How can a small protein cover an oily surface while satisfying the charged and polar groups around it? That is the problem posed by this site on an archaeal SprT-like domain-containing protein, where helices bearing leucine and isoleucine lie beside loops carrying acidic and basic side chains. All the structures and binding effects described here come from computation, and none has been measured.

Target sequence: MGDDKVRGRVTRFVSATARASKVPKQPPLIPEGMLEHIESKLDVKEAPFLPHLARVRVIWLEIEADRLGNTHFEIPPHELEMRKRQHLPPGPVTIGIHPILADDSMLFAHTLVHELLHAAGLTEHNAKHADLVQEIAPSPKLSESPLLREIRDQALGQQEVKDWVCTHCGFIWNRTTVRAPSRCPKCARPFR

Starting minibinder, 63 residues: MDQELVKKYLAALKSKSKAERKEGIRQLALLADAEPDTYEAGKIMLPVALQMVKDYVEDLRNQ

Backbone model:
């Protein structure tokens, strides 16, 4: 492989990361069936705003935003709490999703469900919230997220070898972490 | 996840020292790689990605 091809890959990788940070022209869409799935797992007692989820606006956040997603209620918090108790509508609600997630559909869906549960008025930051998000829209493992894997690889330095090679049996598999595995996944012999 | 280390290295991302920013980026990536909850890892890796883009743009301007 020539020097220009290696530099081109490194440059293209960095450039692809920068391009992936662009705000998409089309607004983010709630995946088919997602609202129905949420509604099947919750009731209005737990989530007072559940009947109003279809009216929530979903937008892309600015590139400079420092969170993967947020849920914004125009109604001030003390009034919002009163509306929860009295089962009144929440007023206008907007969910923002970071544009970096446009290229990771599983993490996008996970983040969106997380925010939709907030928009539904599920008030607890507890294990139930996290369990529901995982049940409805499982996130990928970090090693399976193309986006986070690219960021990790760039942050830890450019890695030219994208695969592990077993020196015993010759089996080749894709890197999913920076650290080598302790054993070959095919022959189970210690990997060096 | 060690929240004190996360706080430390998130602060390092804001350093005027490029070396300190690069070390913060590296350490946050290691913490995120060890984190089994991908959403929690993603919350850490977002500011890493943003700072890498800023540093990349800064490097281009200085050429």
């Amino acid at each position: 492989m020539g020097d220009d091809k290696v530099r081109g890959r490194v440059t293209r990788f960095v450039s692809a990361t920068a391009r992936a940070s662009k705000v998409p022209k089309q607004p983010p869409l709630i995946p088919e069936g997602m609202l129905e799935h949420i509604e099947s797992k919750l009731d209005v007692k737990e989530a007072p705003f559940l009947p109003h989820l279809a009216r929530v606006r979903v937008i892309w956040l600015e590139i400079e935003a420092d969170r993967l997603g947020n849920t914004h209620f125009e109604i001030p918090p003390h009034e919002l709490e009163m509306r929860k108790r009295q089962h009144l509508p929440p007023g206008p609600v907007t969910i923002g999703i970071h544009p970096i997630l446009a290229d990771d559909s599983m993490l996008f869906a996970h983040t969106l469900v997380h925010e939709l549960l907030h928009a539904a008025g599920l008030t607890e930051h507890n294990a139930k919230h996290a369990d529901l998000v995982q049940e409805i829209a499982p996130s990928p493992k970090l090693s399976e997220s193309p986006l986070l894997r690219e960021i990790r690889d760039q942050a830890l330095g450019q890695q030219e070898v994208k695969d592990w090679v077993c020196t015993h049996c010759g089996f080749i598999w894709n890197r999913t972490t920076v650290r080598a595995p302790s054993r070959c996944p095919k022959c189970a012999r210690p990997f060096r | 996840m060690d929240q004190e280390l996360v706080k430390k290295y998130l602060a390092a991302l804001k350093s005027k020292s490029k070396a300190e920013r690069k070390e913060g980026i590296r350490q946050l990536a290691l913490l995120a790689d060890a984190e089994p909850d991908t959403y929690e890892a993603g919350k850490i890796m977002l500011p890493v990605a943003l700072q890498m883009v800023k540093d990349y743009v800064e490097d281009l301007r200085n050429q």

The binder's second helix initially rests against target A155 and L156, and its third against target L68, I151 and their neighbors. Each mutant is made from, and compared with, the best design so far. Residues belong to the binder unless labelled as the target's.

## A49I

Problem: What does A49I, a bulkier side chain in helix 3, do?

Solution: The mutant ranks far lower. Isoleucine keeps alanine's contact with target I151 and also reaches target I100. Extra contact does not help here, perhaps because the branched side chain crowds a small space.

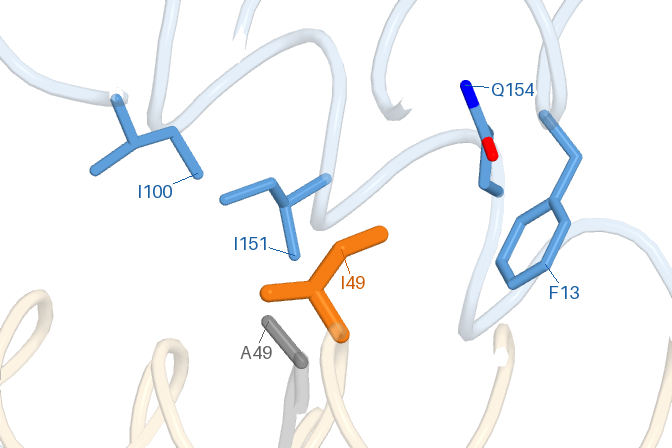
A49I beside target I100 and I151, with the old side chain gray, the new one orange and target residues blue. Only one of the repeated predictions is pictured each time, with dashes for its possible hydrogen bonds; the description keeps to bonds found in a majority of the models.

## M45L

Problem: How does M45L in helix 3 fare?

Solution: It is predicted to bind more tightly and is carried forward. Leucine retains methionine's contacts with target I151 and R152 and adds target L148. Its compact, less flexible shape may suit this hydrophobic patch. Elsewhere, Y39 gains a hydrogen bond to target H114.

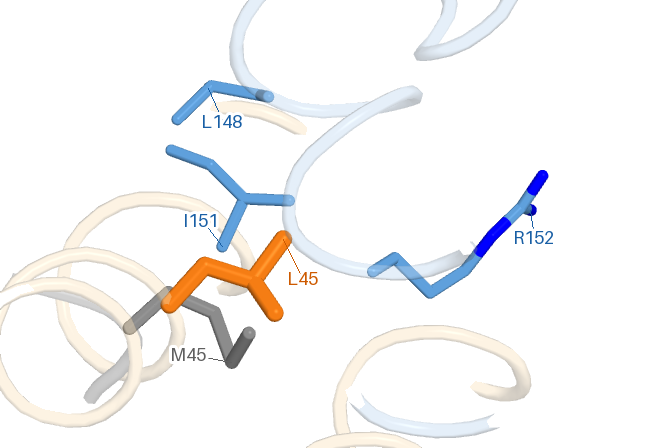
M45L beside target L148, I151 and R152.

## R26M, L30Q and L45V

Problem: What happens when R26M and L30Q in helix 2 join L45V in helix 3?

Solution: Predicted binding is far weaker. M26 only grazes target L156, where arginine met target Q159, while Q30 keeps leucine's contact with target L156. Position 45 trades target R152 for L147, and D33 loses its salt bridge to that arginine. No single mutation can be blamed.

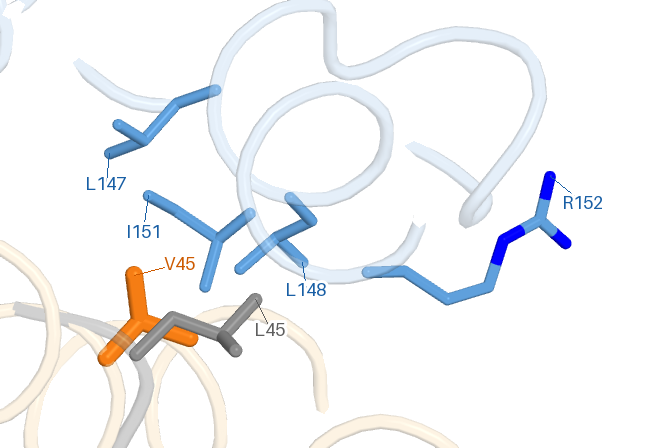
L45V beside target L147, L148, I151 and R152.

## V57A

Problem: Does V57A, late in helix 3, matter?

Solution: The ranking hardly moves, and valine stays. Neither side chain touches the target consistently, so there seems little to lose.

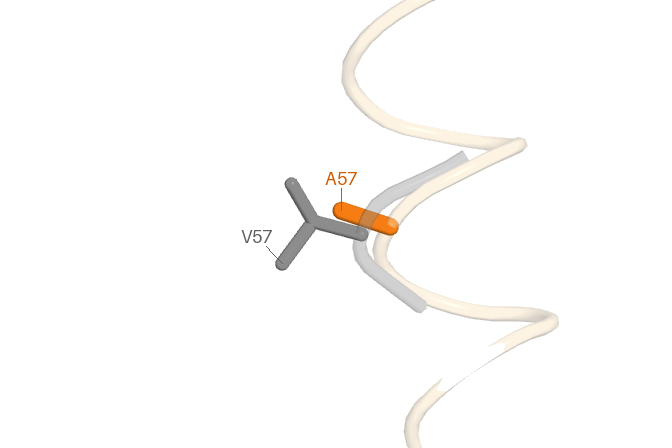
V57A, with no target residue near enough to draw.

## Y56N

Problem: What follows when Y56N removes a ring from helix 3?

Solution: Predicted binding is about the same, and tyrosine stays. Asparagine keeps the contact with target F13 but gives up target V10 and V14, suggesting that those contribute little.

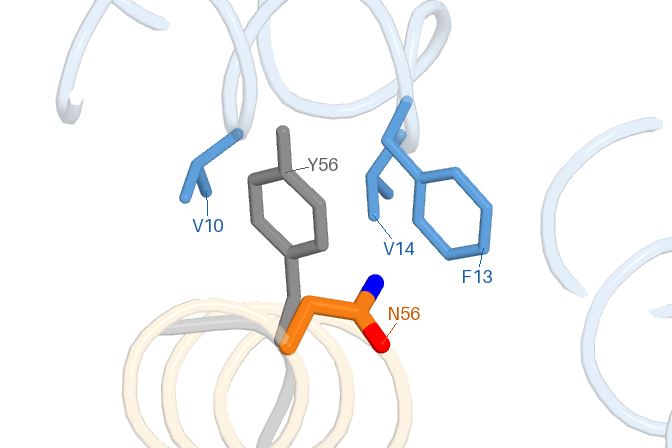
Y56N beside target V10, F13 and V14.

## R26F

Problem: R26F swaps a charge for a ring in helix 2. With what result?

Solution: The mutant ranks higher and becomes the best design so far. Phenylalanine keeps arginine's contact with target Q159 and adds target L156. A broad, nonpolar ring plausibly makes a better cover for that leucine.

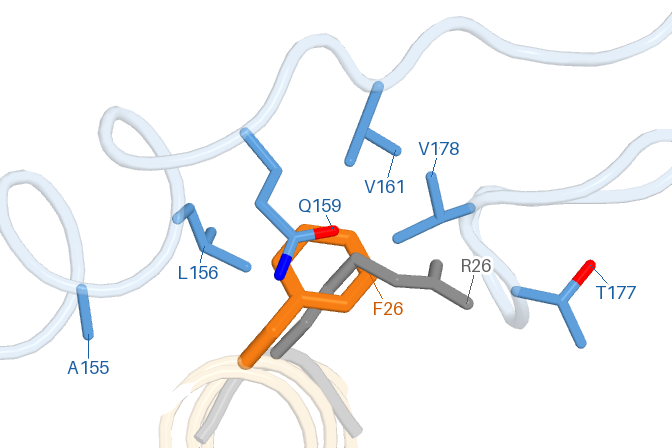
R26F beside target A155, L156 and Q159.

## T38K

Problem: How does the loop before helix 3 take T38K?

Solution: By the model, binding is far less likely. Lysine makes a salt bridge with target D104 and touches more of the surface, but threonine's side-chain hydrogen bonds to the backbone of target P140 and L142 disappear. Those short links may matter more in this pose than the new contacts.

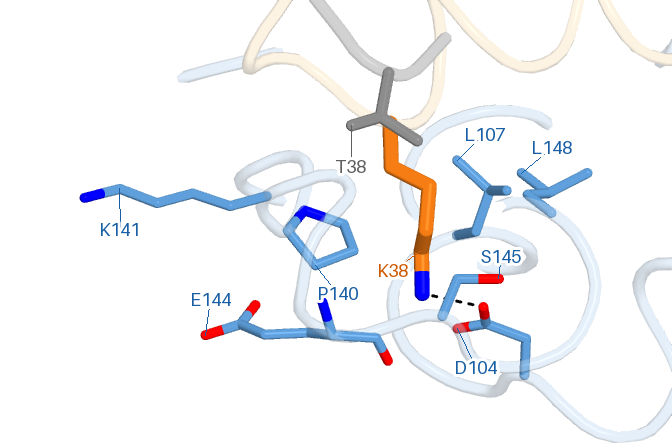
T38K beside target D104, P140 and E144.

## K22N

Problem: What does removing a helix 2 charge with K22N do?

Solution: The mutant ranks about level and is not kept. Both side chains merely brush target Q158 and Q159.

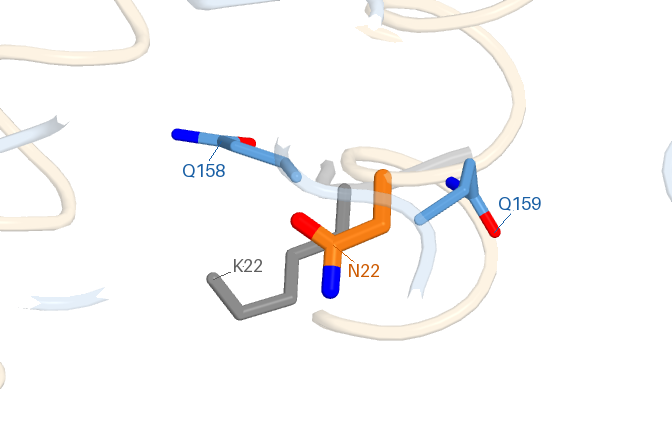
K22N beside target Q158 and Q159.

## T38Q

Problem: What about T38Q, a neutral replacement in the loop?

Solution: It is predicted to bind far more weakly. Glutamine lies against target P140, K141 and L142, and its backbone bonds to target S139. Like lysine, it loses threonine's side-chain hydrogen bonds, suggesting that length and geometry matter more than charge.

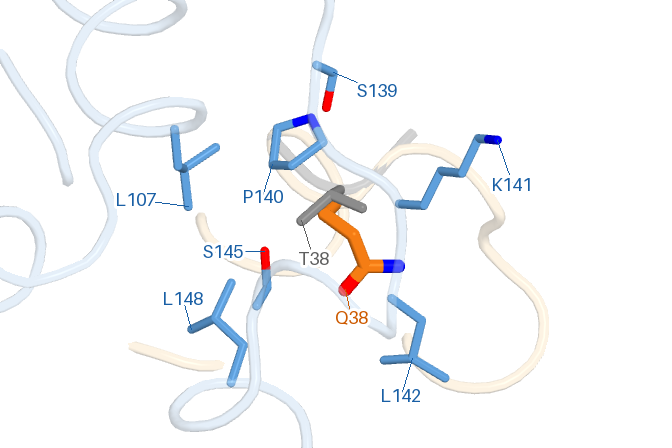
T38Q beside target S139, P140, K141 and L142.

## M52A

Problem: How does trimming helix 3 with M52A turn out?

Solution: The mutant ranks lower. Alanine still touches target F13 but no longer reaches target A155, so methionine's length probably helps span the gap between them.

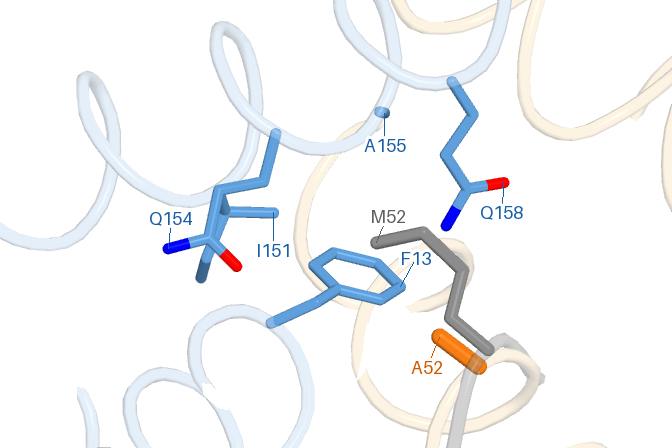
M52A beside target F13 and A155.

## D33H, G42L and L46F

Problem: What comes of D33H in helix 2 with G42L and L46F in helix 3?

Solution: The model finds binding far less likely and cannot place the binder reliably, so the new contacts are unknown. Previously, D33 paired with target R152, G42 skimmed target L68 and L148, and L46 lay against target D66, R67, L68 and H98. Lost charge pairing or added bulk could be responsible.

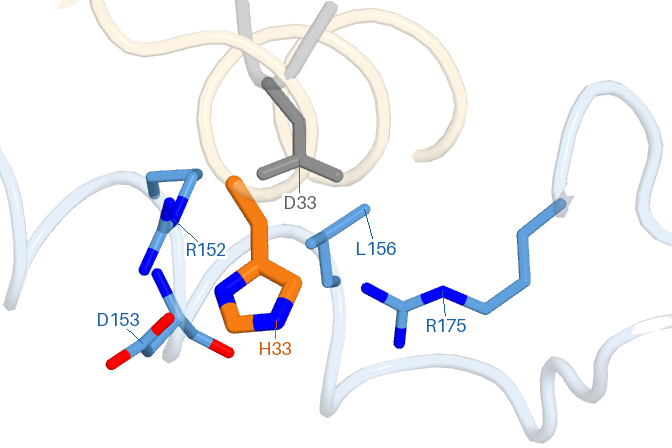
D33H, laid onto the earlier design's pose, beside target R152 and D153.

## Q27A

Problem: Does Q27A in helix 2 make a difference?

Solution: Predicted binding is essentially unchanged, and glutamine stays. Alanine settles against target V178, which glutamine only grazed. L30 also gains contact with that target loop while M52 loses target F13, so the changes may cancel.

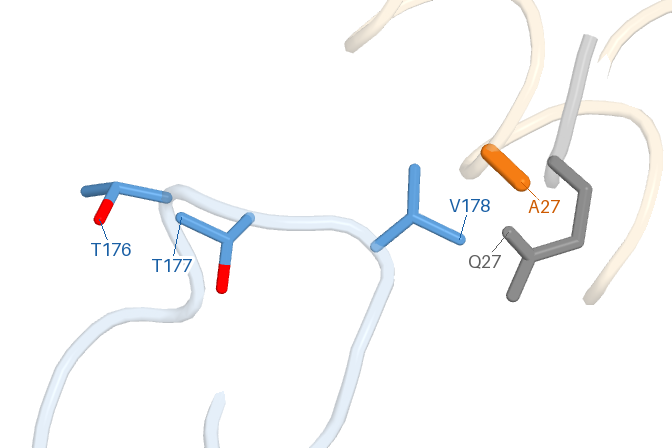
Q27A beside target T176, T177 and V178.

## P47I, Y56K and V57A

Problem: How do P47I, Y56K and V57A fare together in helix 3?

Solution: The mutant is predicted to bind more tightly, and all three are carried forward. I47 lacks proline's faint contact with target D66, position 56 leaves target V10 and V14 to brush target A18, and A57 now meets target E64. The binder shifts, giving Y39 a hydrogen bond to target Q134, while T38 loses its bonds to the target backbone.

Removing proline may regularize the helix, but that mutation is not tested alone. V57A by itself made little difference.

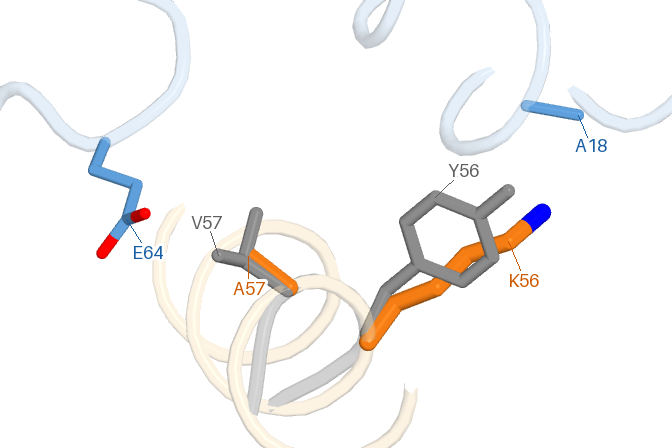
Y56K and V57A beside target A18 and E64, with the old binder laid onto the new pose.

## L30Y

Problem: What does L30Y, an aromatic replacement in helix 2, bring?

Solution: The ranking is much the same, so leucine stays. Tyrosine keeps the contact with target L156 and extends to target R179, apparently to little effect.

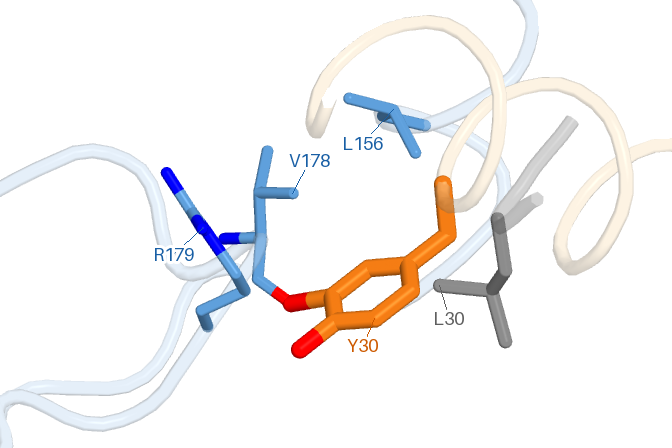
L30Y beside target L156, V178 and R179.

## L46I

Problem: L46I moves a side-chain branch in helix 3. Does that matter?

Solution: Binding is predicted to be far weaker. Isoleucine keeps target L68 and L107 but loses target L148, and Y39 loses its bond to target Q134. Branching next to the backbone may compromise the fit.

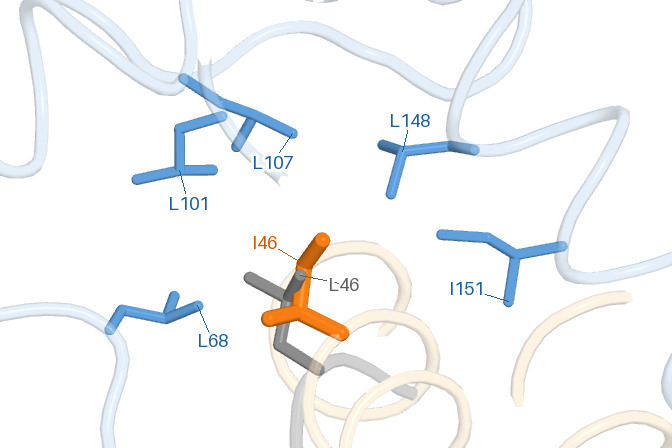
L46I beside target L68, L107 and L148.

## F26M, D33T and A41H

Problem: What results from F26M and D33T in helix 2 plus A41H in helix 3?

Solution: This combination ranks lower. Methionine only skims target L156, which phenylalanine covered. Threonine touches target R152 but loses aspartate's salt bridge to it and hydrogen bond to the backbone of target V178. Histidine lacks alanine's light touch on target L142. The helix 2 losses are plausible causes, though neither is isolated.

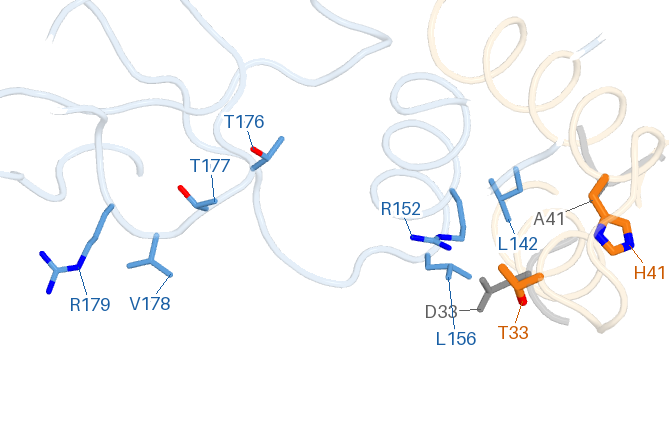
D33T and A41H beside target L142, R152 and V178.

## L45I

Problem: How does helix 3 respond to L45I?

Solution: The mutant is far less likely to bind, by the model. Both isomers touch target L142, L148, I151 and R152, so those contacts do not explain it, although Y39 loses target Q134 and L50 loses target H98. Like the earlier valine, isoleucine branches beside the backbone, which may suit this helical position poorly.

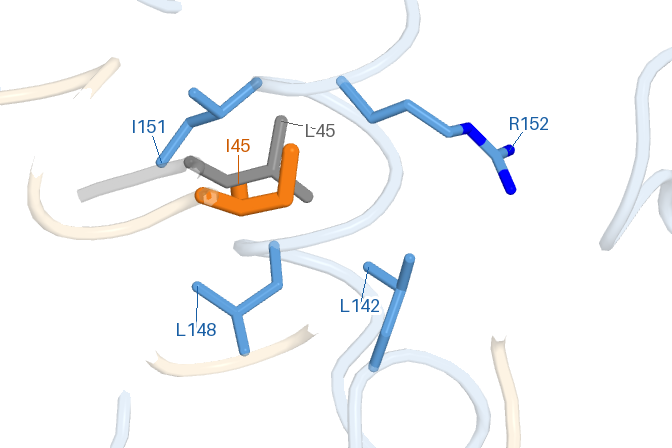
L45I beside target L142, L148, I151 and R152.

## What this target wants

The best design overall carries R26F, M45L, P47I, Y56K and V57A. It ranks far higher than the start, and its interface is predicted with confidence.

Final sequence: MDQELVKKYLAALKSKSKAERKEGIFQLALLADAEPDTYEAGKILLIVALQMVKDKAEDLRNQ

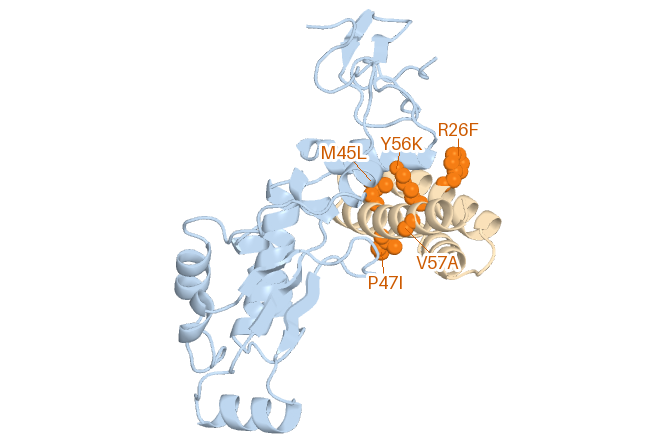
The final complex, with the target pale blue, the binder pale orange and side chains that differ from the start as orange spheres.

The predictions favor a closely fitted hydrophobic center: leucines at 45 and 46 around target L148, a small alanine at 49 against target I151, and a long methionine at 52 reaching target A155. On helix 2 they favor phenylalanine at 26 over target L156, and probably aspartate at 33 opposite target R152, though that position changes only in combinations. Polar links from Y39 to target Q134 and R61 to target E64 border the modelled interface.

They disfavor isoleucine at 45, 46 or 49 and, at least in the earlier pose, long side chains at 38. The single mutations tried at 22, 27, 30, 56 and 57 matter little. Above all, the predictions favor side chains whose shape fits the center of the site, and simply touching more of the target is no guarantee of a higher rank.